Q: How does an antibody grip a helical surface where greasy methionines and phenylalanines lie among polar and charged side chains? The target is a Listeria phage tail assembly protein.

Target sequence: MEIRLMKENEKQGVLYKKNKTTMFDAMVGMEYNIRQVERFAGKDEMELTNTYEGIMLQMEGTKDAAKFLVTAFDNQFSVDDVLKGITREDFAGVVNGVLFEVMGGNTDETKKEQK

Starting antibody Fv: VH: QVQLVQSGAEVKKPGASVKVSCKGSGYSSTNSFMHWVRQAPGQRLEWIGEIDPGDGDTRYNQKFKGRVTLTVDISASTAYMELSSLRSEDTAVYYCARQPSLFIPLGIWGQGTLVTVSS VL: DVVMTQSPLSLPVTPGEPASISCRSSQSLLLNEFFSFLNWYLQKPGQSPQLLIYGGSYRYSGVPDRFSGSGSGTDFTLKISRVEAEDVGVYYCMQFKQSPPTFGQGTKVEIK

Modelled complex:
Amino acid sequence: MEIRLMKENEKQGVLYKKNKTTMFDAMVGMEYNIRQVERFAGKDEMELTNTYEGIMLQMEGTKDAAKFLVTAFDNQFSVDDVLKGITREDFAGVVNGVLFEVMGGNTDETKKEQK
Amino acid sequence: QVQLVQSGAEVKKPGASVKVSCKGSGYSSTNSFMHWVRQAPGQRLEWIGEIDPGDGDTRYNQKFKGRVTLTVDISASTAYMELSSLRSEDTAVYYCARQPSLFIPLGIWGQGTLVTVSS
Amino acid sequence: DVVMTQSPLSLPVTPGEPASISCRSSQSLLLNEFFSFLNWYLQKPGQSPQLLIYGGSYRYSGVPDRFSGSGSGTDFTLKISRVEAEDVGVYYCMQFKQSPPTFGQGTKVEIK
Repeated sequence: MEIRLMKENEKQGVLYKKNKTTMFDAMVGMEYNIRQVERFAGKDEMELTNTYEGIMLQMEGTKDAAKFLVTAFDNQFSVDDVLKGITREDFAGVVNGVLFEVMGGNTDETKKEQK
Repeated sequence: QVQLVQSGAEVKKPGASVKVSCKGSGYSSTNSFMHWVRQAPGQRLEWIGEIDPGDGDTRYNQKFKGRVTLTVDISASTAYMELSSLRSEDTAVYYCARQPSLFIPLGIWGQGTLVTVSS
Repeated sequence: DVVMTQSPLSLPVTPGEPASISCRSSQSLLLNEFFSFLNWYLQKPGQSPQLLIYGGSYRYSGVPDRFSGSGSGTDFTLKISRVEAEDVGVYYCMQFKQSPPTFGQGTKVEIK
């Protein structure tokens, strides 16, 4: 699996690779998924976007997603590198793609099941 | 808990079409598919299809091929299911449901819409 | 399509007693040792389905801990450690490994 992070003074960004995922990566992915489910369960979009508590939950979730990416790629980059290196519009897609891959999914077959 | 709000019950004649609406918050998420499921009286639940509100991409159960159309109006936060060429066996409660996260399809359900097709 | 088979189809229970519902799929639902493409739902009388268990064994938010899911591959079990009056309704398993997602016949749980 691969991730490209934008970097200051790097026109094409920096490409990071991980050739083999392990049982540890699957465990990390599943634990992250459980935490996100628990974090947002029972909350609607208005509550998450219009209250201080909801905004703090979204910030926590974003930081946790970045930590997940760092762990999945064996600490080749930092949480700060992730938060600065991926556009807001691409972030969820990148995280979900990596999560799906460490869980042992096939991206072509499982696109609908992933979503 | 978050709920999806569906349009009211419908009575239709064979050969007609029905369009059920499903309003819910949170269509801003590109990873939150809207699913449609039905349940005929005394029967098991049956998946109809799904739509990605982000790009309008759809997938349908082949059983309904050519008769079902799923759409989304993002500005109204509303999904629609249209079923055409209705038959008496299409009498069922129709549900919308959405996934709350990756790996959890059909987690949050609407209240259901009874569609009755009288011959 | 993947065929989902539940047993029993009718389950009369005494309040305070355990209950167990079996679900079998026509093909393996295993993703890995942490996750199977299998959910459990409860449809209470006159209500829409509600999610109880996802991924084979994970309780959804707000679901009491008397509910537990177990199993892997093709054989899954939902257990209620002590049935309460509010637990009556029809329980469904659903697979989502292969499109279309498919449901079991349902298990009607009633107080006797």

A: It has to bury nonpolar surface without leaving polar groups short of partners. Every structure and binding effect discussed here comes from computation, not experiment. HC and LC mark the antibody's heavy and light chains, each numbered sequentially.

Q: Does the mutant with HC D57I and LC F35H hold the target more tightly?

A: Seemingly not; its predicted grip loosens. HC Asp57 in CDR-H2 has no steady contact, while LC Phe35 in CDR-L1 lies against target Met30 and Met103. Polar histidine may suit those methionines poorly, but the mutant cannot be placed reliably, and either substitution could be responsible.

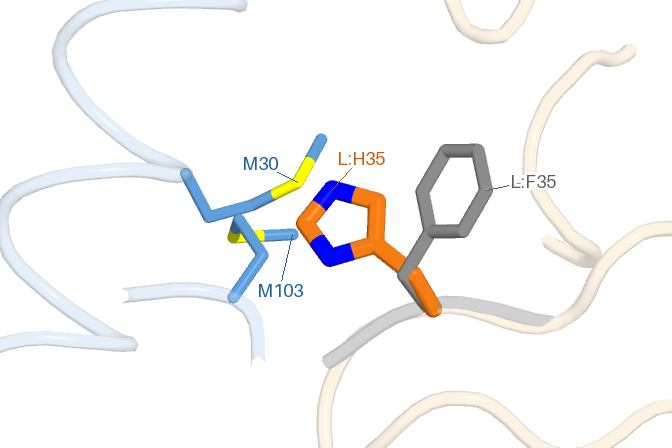
LC F35H overlaid on the earlier pose near target Met30 and Met103, with the old side chain gray, the new orange and target residues blue. These views use one predicted model apiece and draw its polar contacts as dashes; only those that persist from model to model count as bonds in the text.

Q: If we make HC F33Y and Q99E, do we lose affinity?

A: Yes, predicted affinity falls. Neither HC Phe33 in CDR-H1 nor HC Gln99 in CDR-H3 touches the target consistently, and the mutant's pose is uncertain, so contacts don't explain the loss.

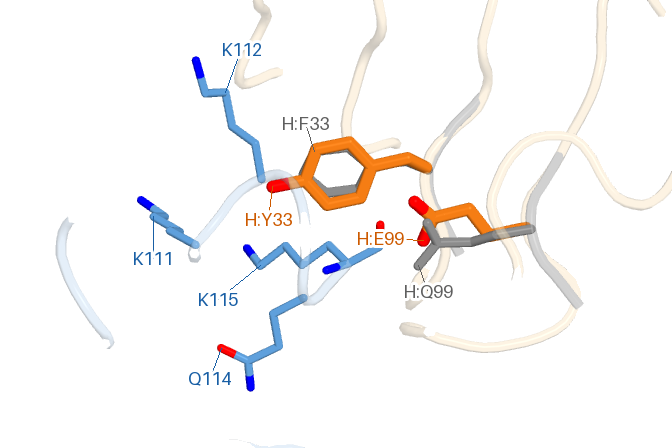
HC F33Y and Q99E overlaid on the earlier pose, with target Lys111, Lys112, Gln114 and Lys115.

Q: If the mutant with HC G26H and LC N32L were made, would it lose grip?

A: Yes, its grip is expected to loosen. HC Gly26 in CDR-H1 only grazes target Glu45, while LC Asn32 in CDR-L1 hydrogen-bonds to the backbone of target Met103. Leucine's side chain cannot make that bond, a plausible cost, though the substitutions are paired and no dependable pose emerges.

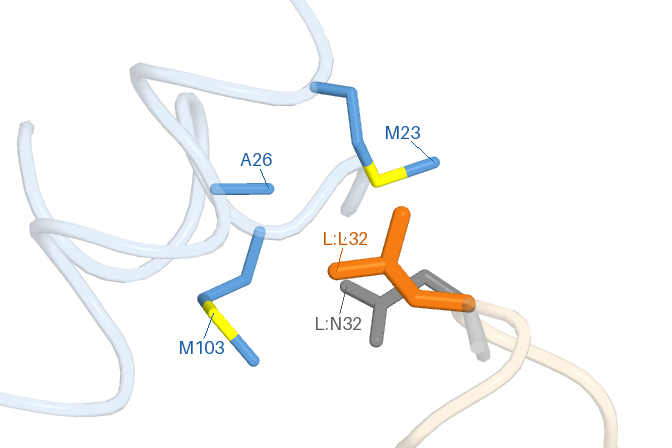
LC N32L with target Met23, Ala26 and Met103.

Q: Is binding impaired by LC F34P and F35L?

A: Yes, in the model. These CDR-L1 rings cover a methionine-rich patch: LC Phe34 meets target Met23, Ala26, Met27 and Met30, and LC Phe35 meets target Met30 and Met103. The new arrangement is unresolved, but smaller side chains probably cover less, and proline may reshape the loop.

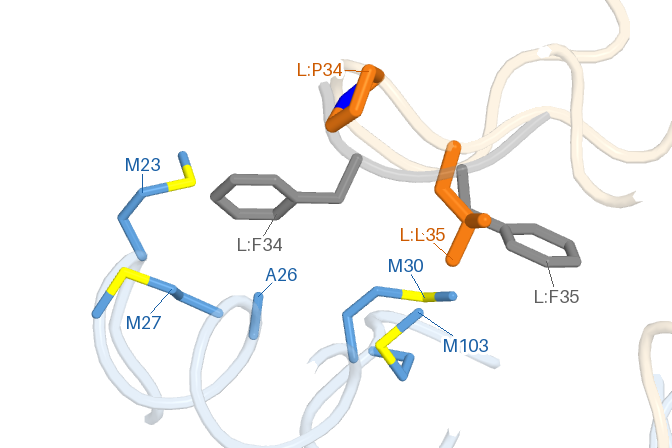
LC F34P and F35L overlaid on the earlier pose, with target Met23, Ala26, Met27, Met30 and Met103.

Q: Does the mutant with LC L31I and Y60F hold on more tightly?

A: Seemingly not; its computed grip loosens. LC Leu31 in CDR-L1 rests on target Met103 and Gly104, and LC Tyr60 in CDR-L2 on target Val37. Moving a branch and removing a hydroxyl are modest changes, and without a trustworthy pose the cause stays open.

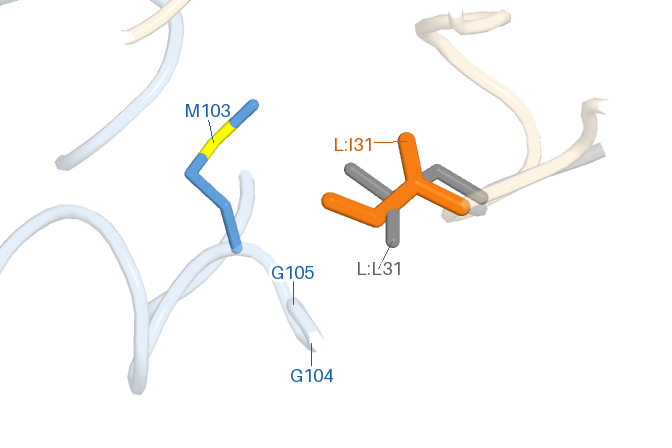
LC L31I with target Met103, Gly104 and Gly105.

Q: If we make HC Q99E and L102N, do we lose affinity?

A: Yes, modelled affinity falls, so the starting design remains the current lead. In CDR-H3, HC Gln99 lacks a steady partner, but HC Leu102 sits against target Asn96 and Leu99. Asparagine may sacrifice that nonpolar contact, although the pose is uncertain and the added charge could also matter.

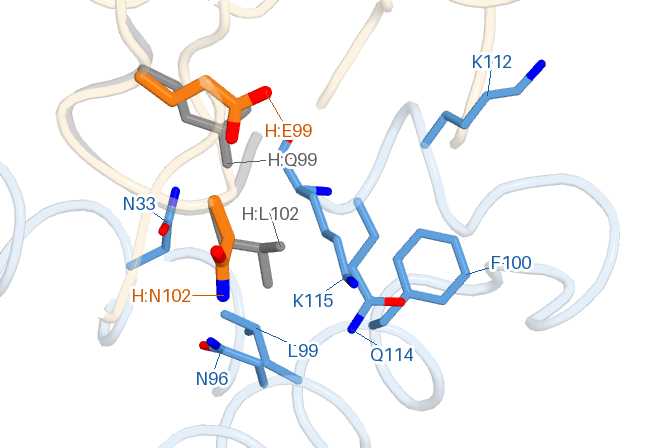
HC L102N and Q99E overlaid on the earlier pose, with target residues including Asn96, Leu99 and Lys112.

Q: Would a mutant with HC L102I alone lose grip?

A: No, its predicted grip tightens, and it becomes the current lead. Isoleucine keeps target Asn96 and Leu99 and also reaches target Phe100, though LC Phe34 loses target Met30. A differently branched but still nonpolar side chain apparently fits this patch better.

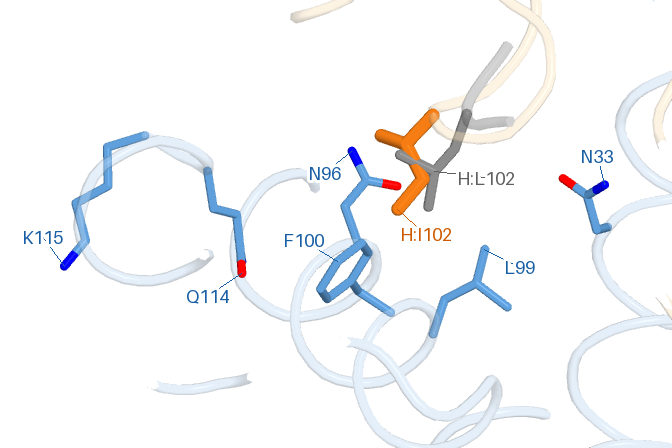
HC L102I with target residues including Asn96, Leu99 and Phe100.

Q: Is binding impaired by adding HC P100F and S101N?

A: Not at all; predicted binding is enhanced, and both are kept. In CDR-H3, HC Pro100 has no steady contact, whereas phenylalanine spreads across target Gln36, Val37, Phe40 and Ala41. HC Asn101 preserves serine's hydrogen bond to target Asn33. Elsewhere, LC Phe37 gains target Phe100 and LC Tyr54 gains target Val37, while HC Ile102 loses target Asn96. Burying the new ring is a plausible benefit, but neither substitution is tested alone.

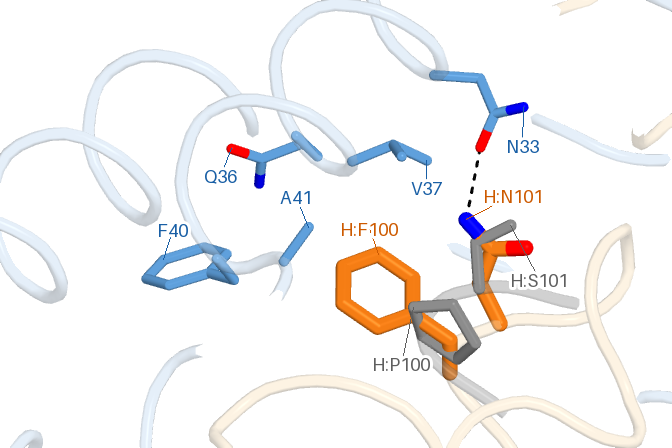
HC P100F and S101N with target Asn33, Gln36, Val37, Phe40 and Ala41.

Q: If we make HC F33D and F103L, do we lose affinity?

A: No, we are predicted to gain it, and both join the current lead. HC Phe33 merely brushes target Gln114 and Lys115; aspartate forms a salt bridge with target Lys112. In CDR-H3, HC Leu103 retains target Asn33 and Leu99 but gives up the ring's contacts with target Phe100 and Met103. HC Ile102 regains target Asn96, and HC Val2 leaves target Lys43 and Asp44. Charge pairing, an easier loop fit or both may outweigh the losses.

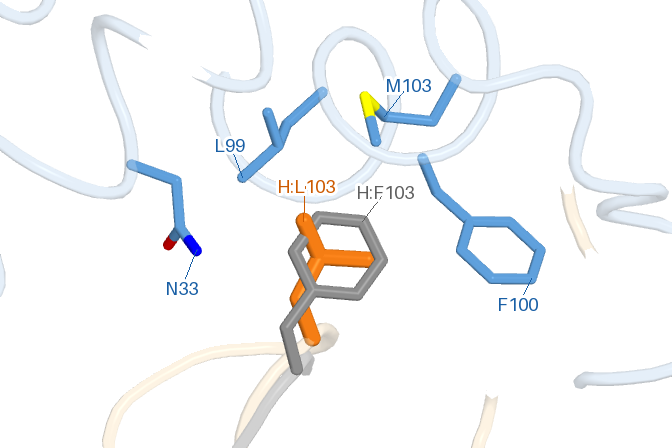
HC F103L with target Asn33, Leu99, Phe100 and Met103.

Q: If the LC F35S mutant were made, would it lose grip?

A: Yes, its grip is expected to loosen sharply, so phenylalanine stays. The mutant has no reliable pose, but small, polar serine presumably cannot replace a broad ring against target Met30 and Met103. Methionine's flexible, polarizable side chain generally suits aromatic partners.

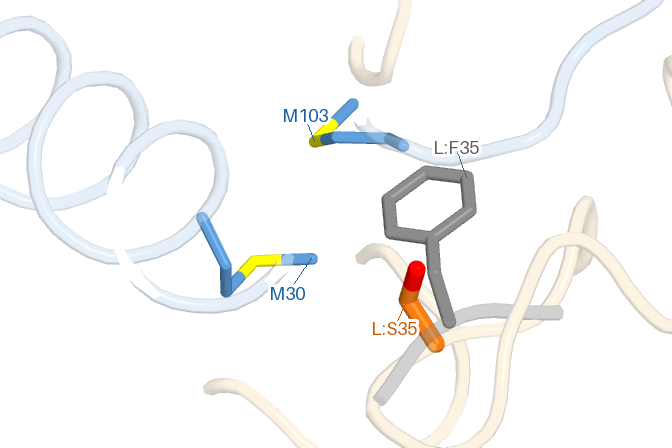
LC F35S with target Met30 and Met103.

Q: Is binding impaired by HC P53L and LC F37Q?

A: Not at all; computed binding improves, and both carry forward. HC position 53 in CDR-H2 has no steady contact before or after. In CDR-L1, LC Phe37 leans on target Phe100, which glutamine only skims. Elsewhere, HC Val2 recovers target Lys43 and Asp44, HC Ser29 gains target Phe91, and LC Leu31 loses target Gly104. The local contacts don't explain the gain; the antibody may settle differently.

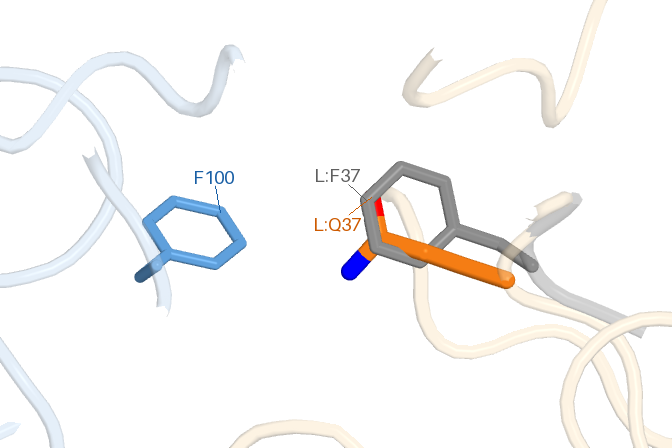
LC F37Q with target Phe100.

Q: Does the mutant with HC F100V and LC N32T hold on more tightly?

A: Seemingly not; its predicted grip loosens greatly. Valine loses the ring's hold on target Gln36, Val37 and Phe40. Threonine still touches target Met103 but lacks asparagine's hydrogen bond to its backbone. LC Ser61 also loses target Ala41, while LC Phe34 gains target Met103. Both replacements may lack the necessary reach, and their effects cannot be separated.

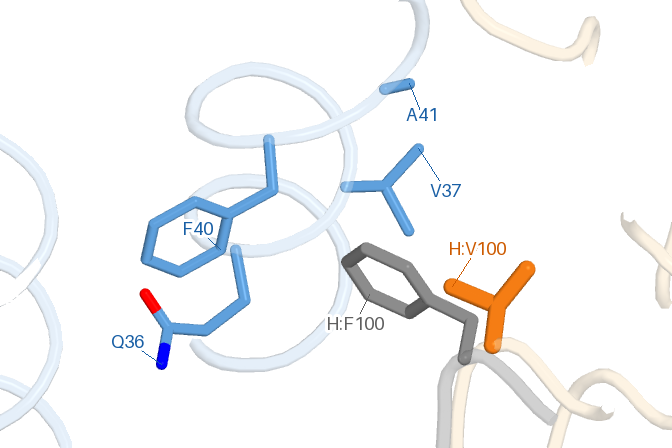
HC F100V with target Gln36, Val37, Phe40 and Ala41.

Q: If we make LC L31F and Y58F, do we lose affinity?

A: Yes, predicted affinity falls steeply. LC Phe31 keeps target Phe100 and Met103 and adds Gly104 and Gly105; LC Phe58 in CDR-L2 keeps target Met30 and adds Ile34. HC Tyr27 gains target Thr49 and Gln58, while HC Val2 loses target Lys43 and LC Asn32 stops nestling against target Met103. These contacts don't explain so large a drop: touching more need not mean fitting better.

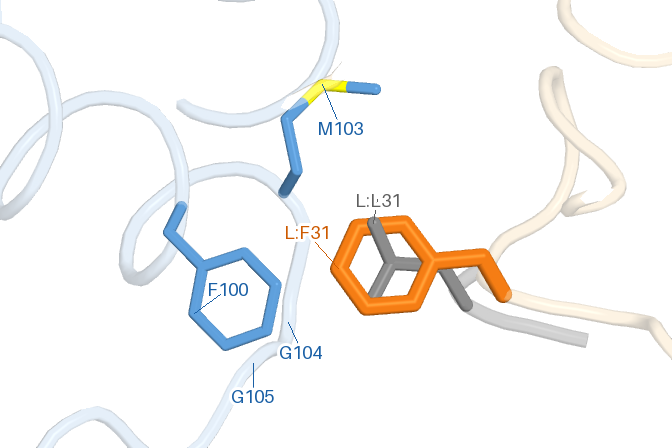
LC L31F with target Phe100, Met103, Gly104 and Gly105.

Q: Would a mutant with HC F100L and LC Y60L lose grip?

A: Yes, its modelled grip loosens, and the current lead stands. HC Leu100 fails to hold target Gln36, Val37 and Phe40. LC Tyr60 covers target Val37 and Ala41, but leucine scarcely reaches Val37. HC Ser25 also loses contact with target Glu45, and LC Ser61 with target Ala41. Being nonpolar seems insufficient here without a ring's breadth.

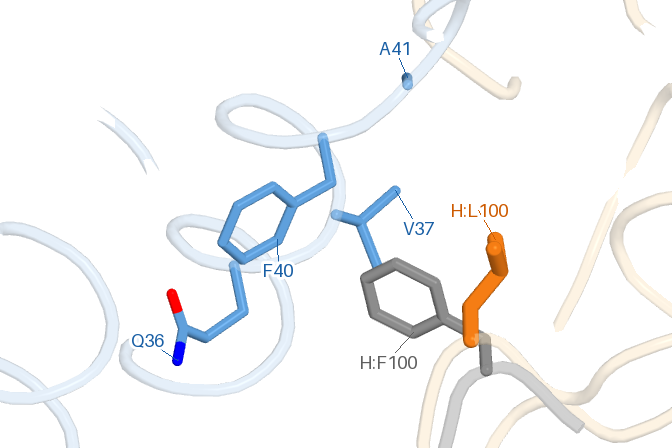
HC F100L with target Gln36, Val37, Phe40 and Ala41.

Q: Which design comes out best overall?

A: The one carrying HC F33D, P53L, P100F, S101N, L102I and F103L with LC F37Q. It is predicted to bind far better than the start, with a confidently modelled interface.

Its sequence: VH: QVQLVQSGAEVKKPGASVKVSCKGSGYSSTNSDMHWVRQAPGQRLEWIGEIDLGDGDTRYNQKFKGRVTLTVDISASTAYMELSSLRSEDTAVYYCARQFNILIPLGIWGQGTLVTVSS VL: DVVMTQSPLSLPVTPGEPASISCRSSQSLLLNEFFSQLNWYLQKPGQSPQLLIYGGSYRYSGVPDRFSGSGSGTDFTLKISRVEAEDVGVYYCMQFKQSPPTFGQGTKVEIK

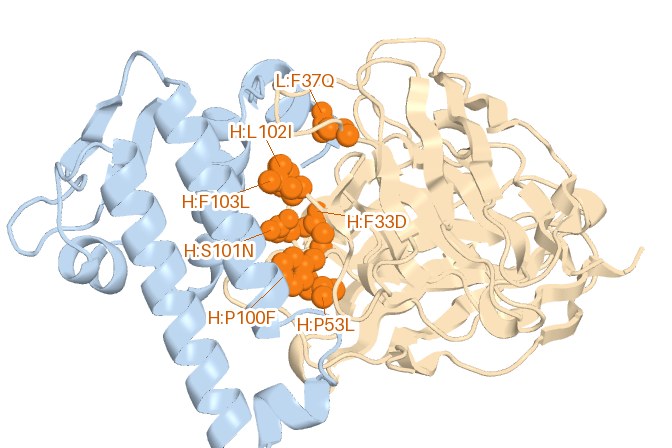
The final complex, with the target pale blue, the antibody pale orange and side chains that differ from the start as orange spheres.

Q: What does this target want from a binder?

A: The predictions favor aromatic rings on two patches: LC Phe34 and Phe35 over the target's methionines, and HC Phe100 with LC Tyr60 around target Val37. Of these, only LC Phe35 is tested alone. Near target Leu99 and Phe100, they favor branched nonpolar side chains, HC Ile102 and Leu103.

The favored design also pairs polar groups: LC Asn32 with the backbone of target Met103, HC Asn101 with target Asn33, and HC Ser25 and Arg98 with target Glu45. HC Asp33 is retained, though its salt bridge is not among the final contacts.

The predictions argue against shrinking those rings or making them polar. More tentatively, since the evidence comes from paired substitutions, they argue against replacing LC Leu31 or Asn32, or putting glutamate at HC position 99.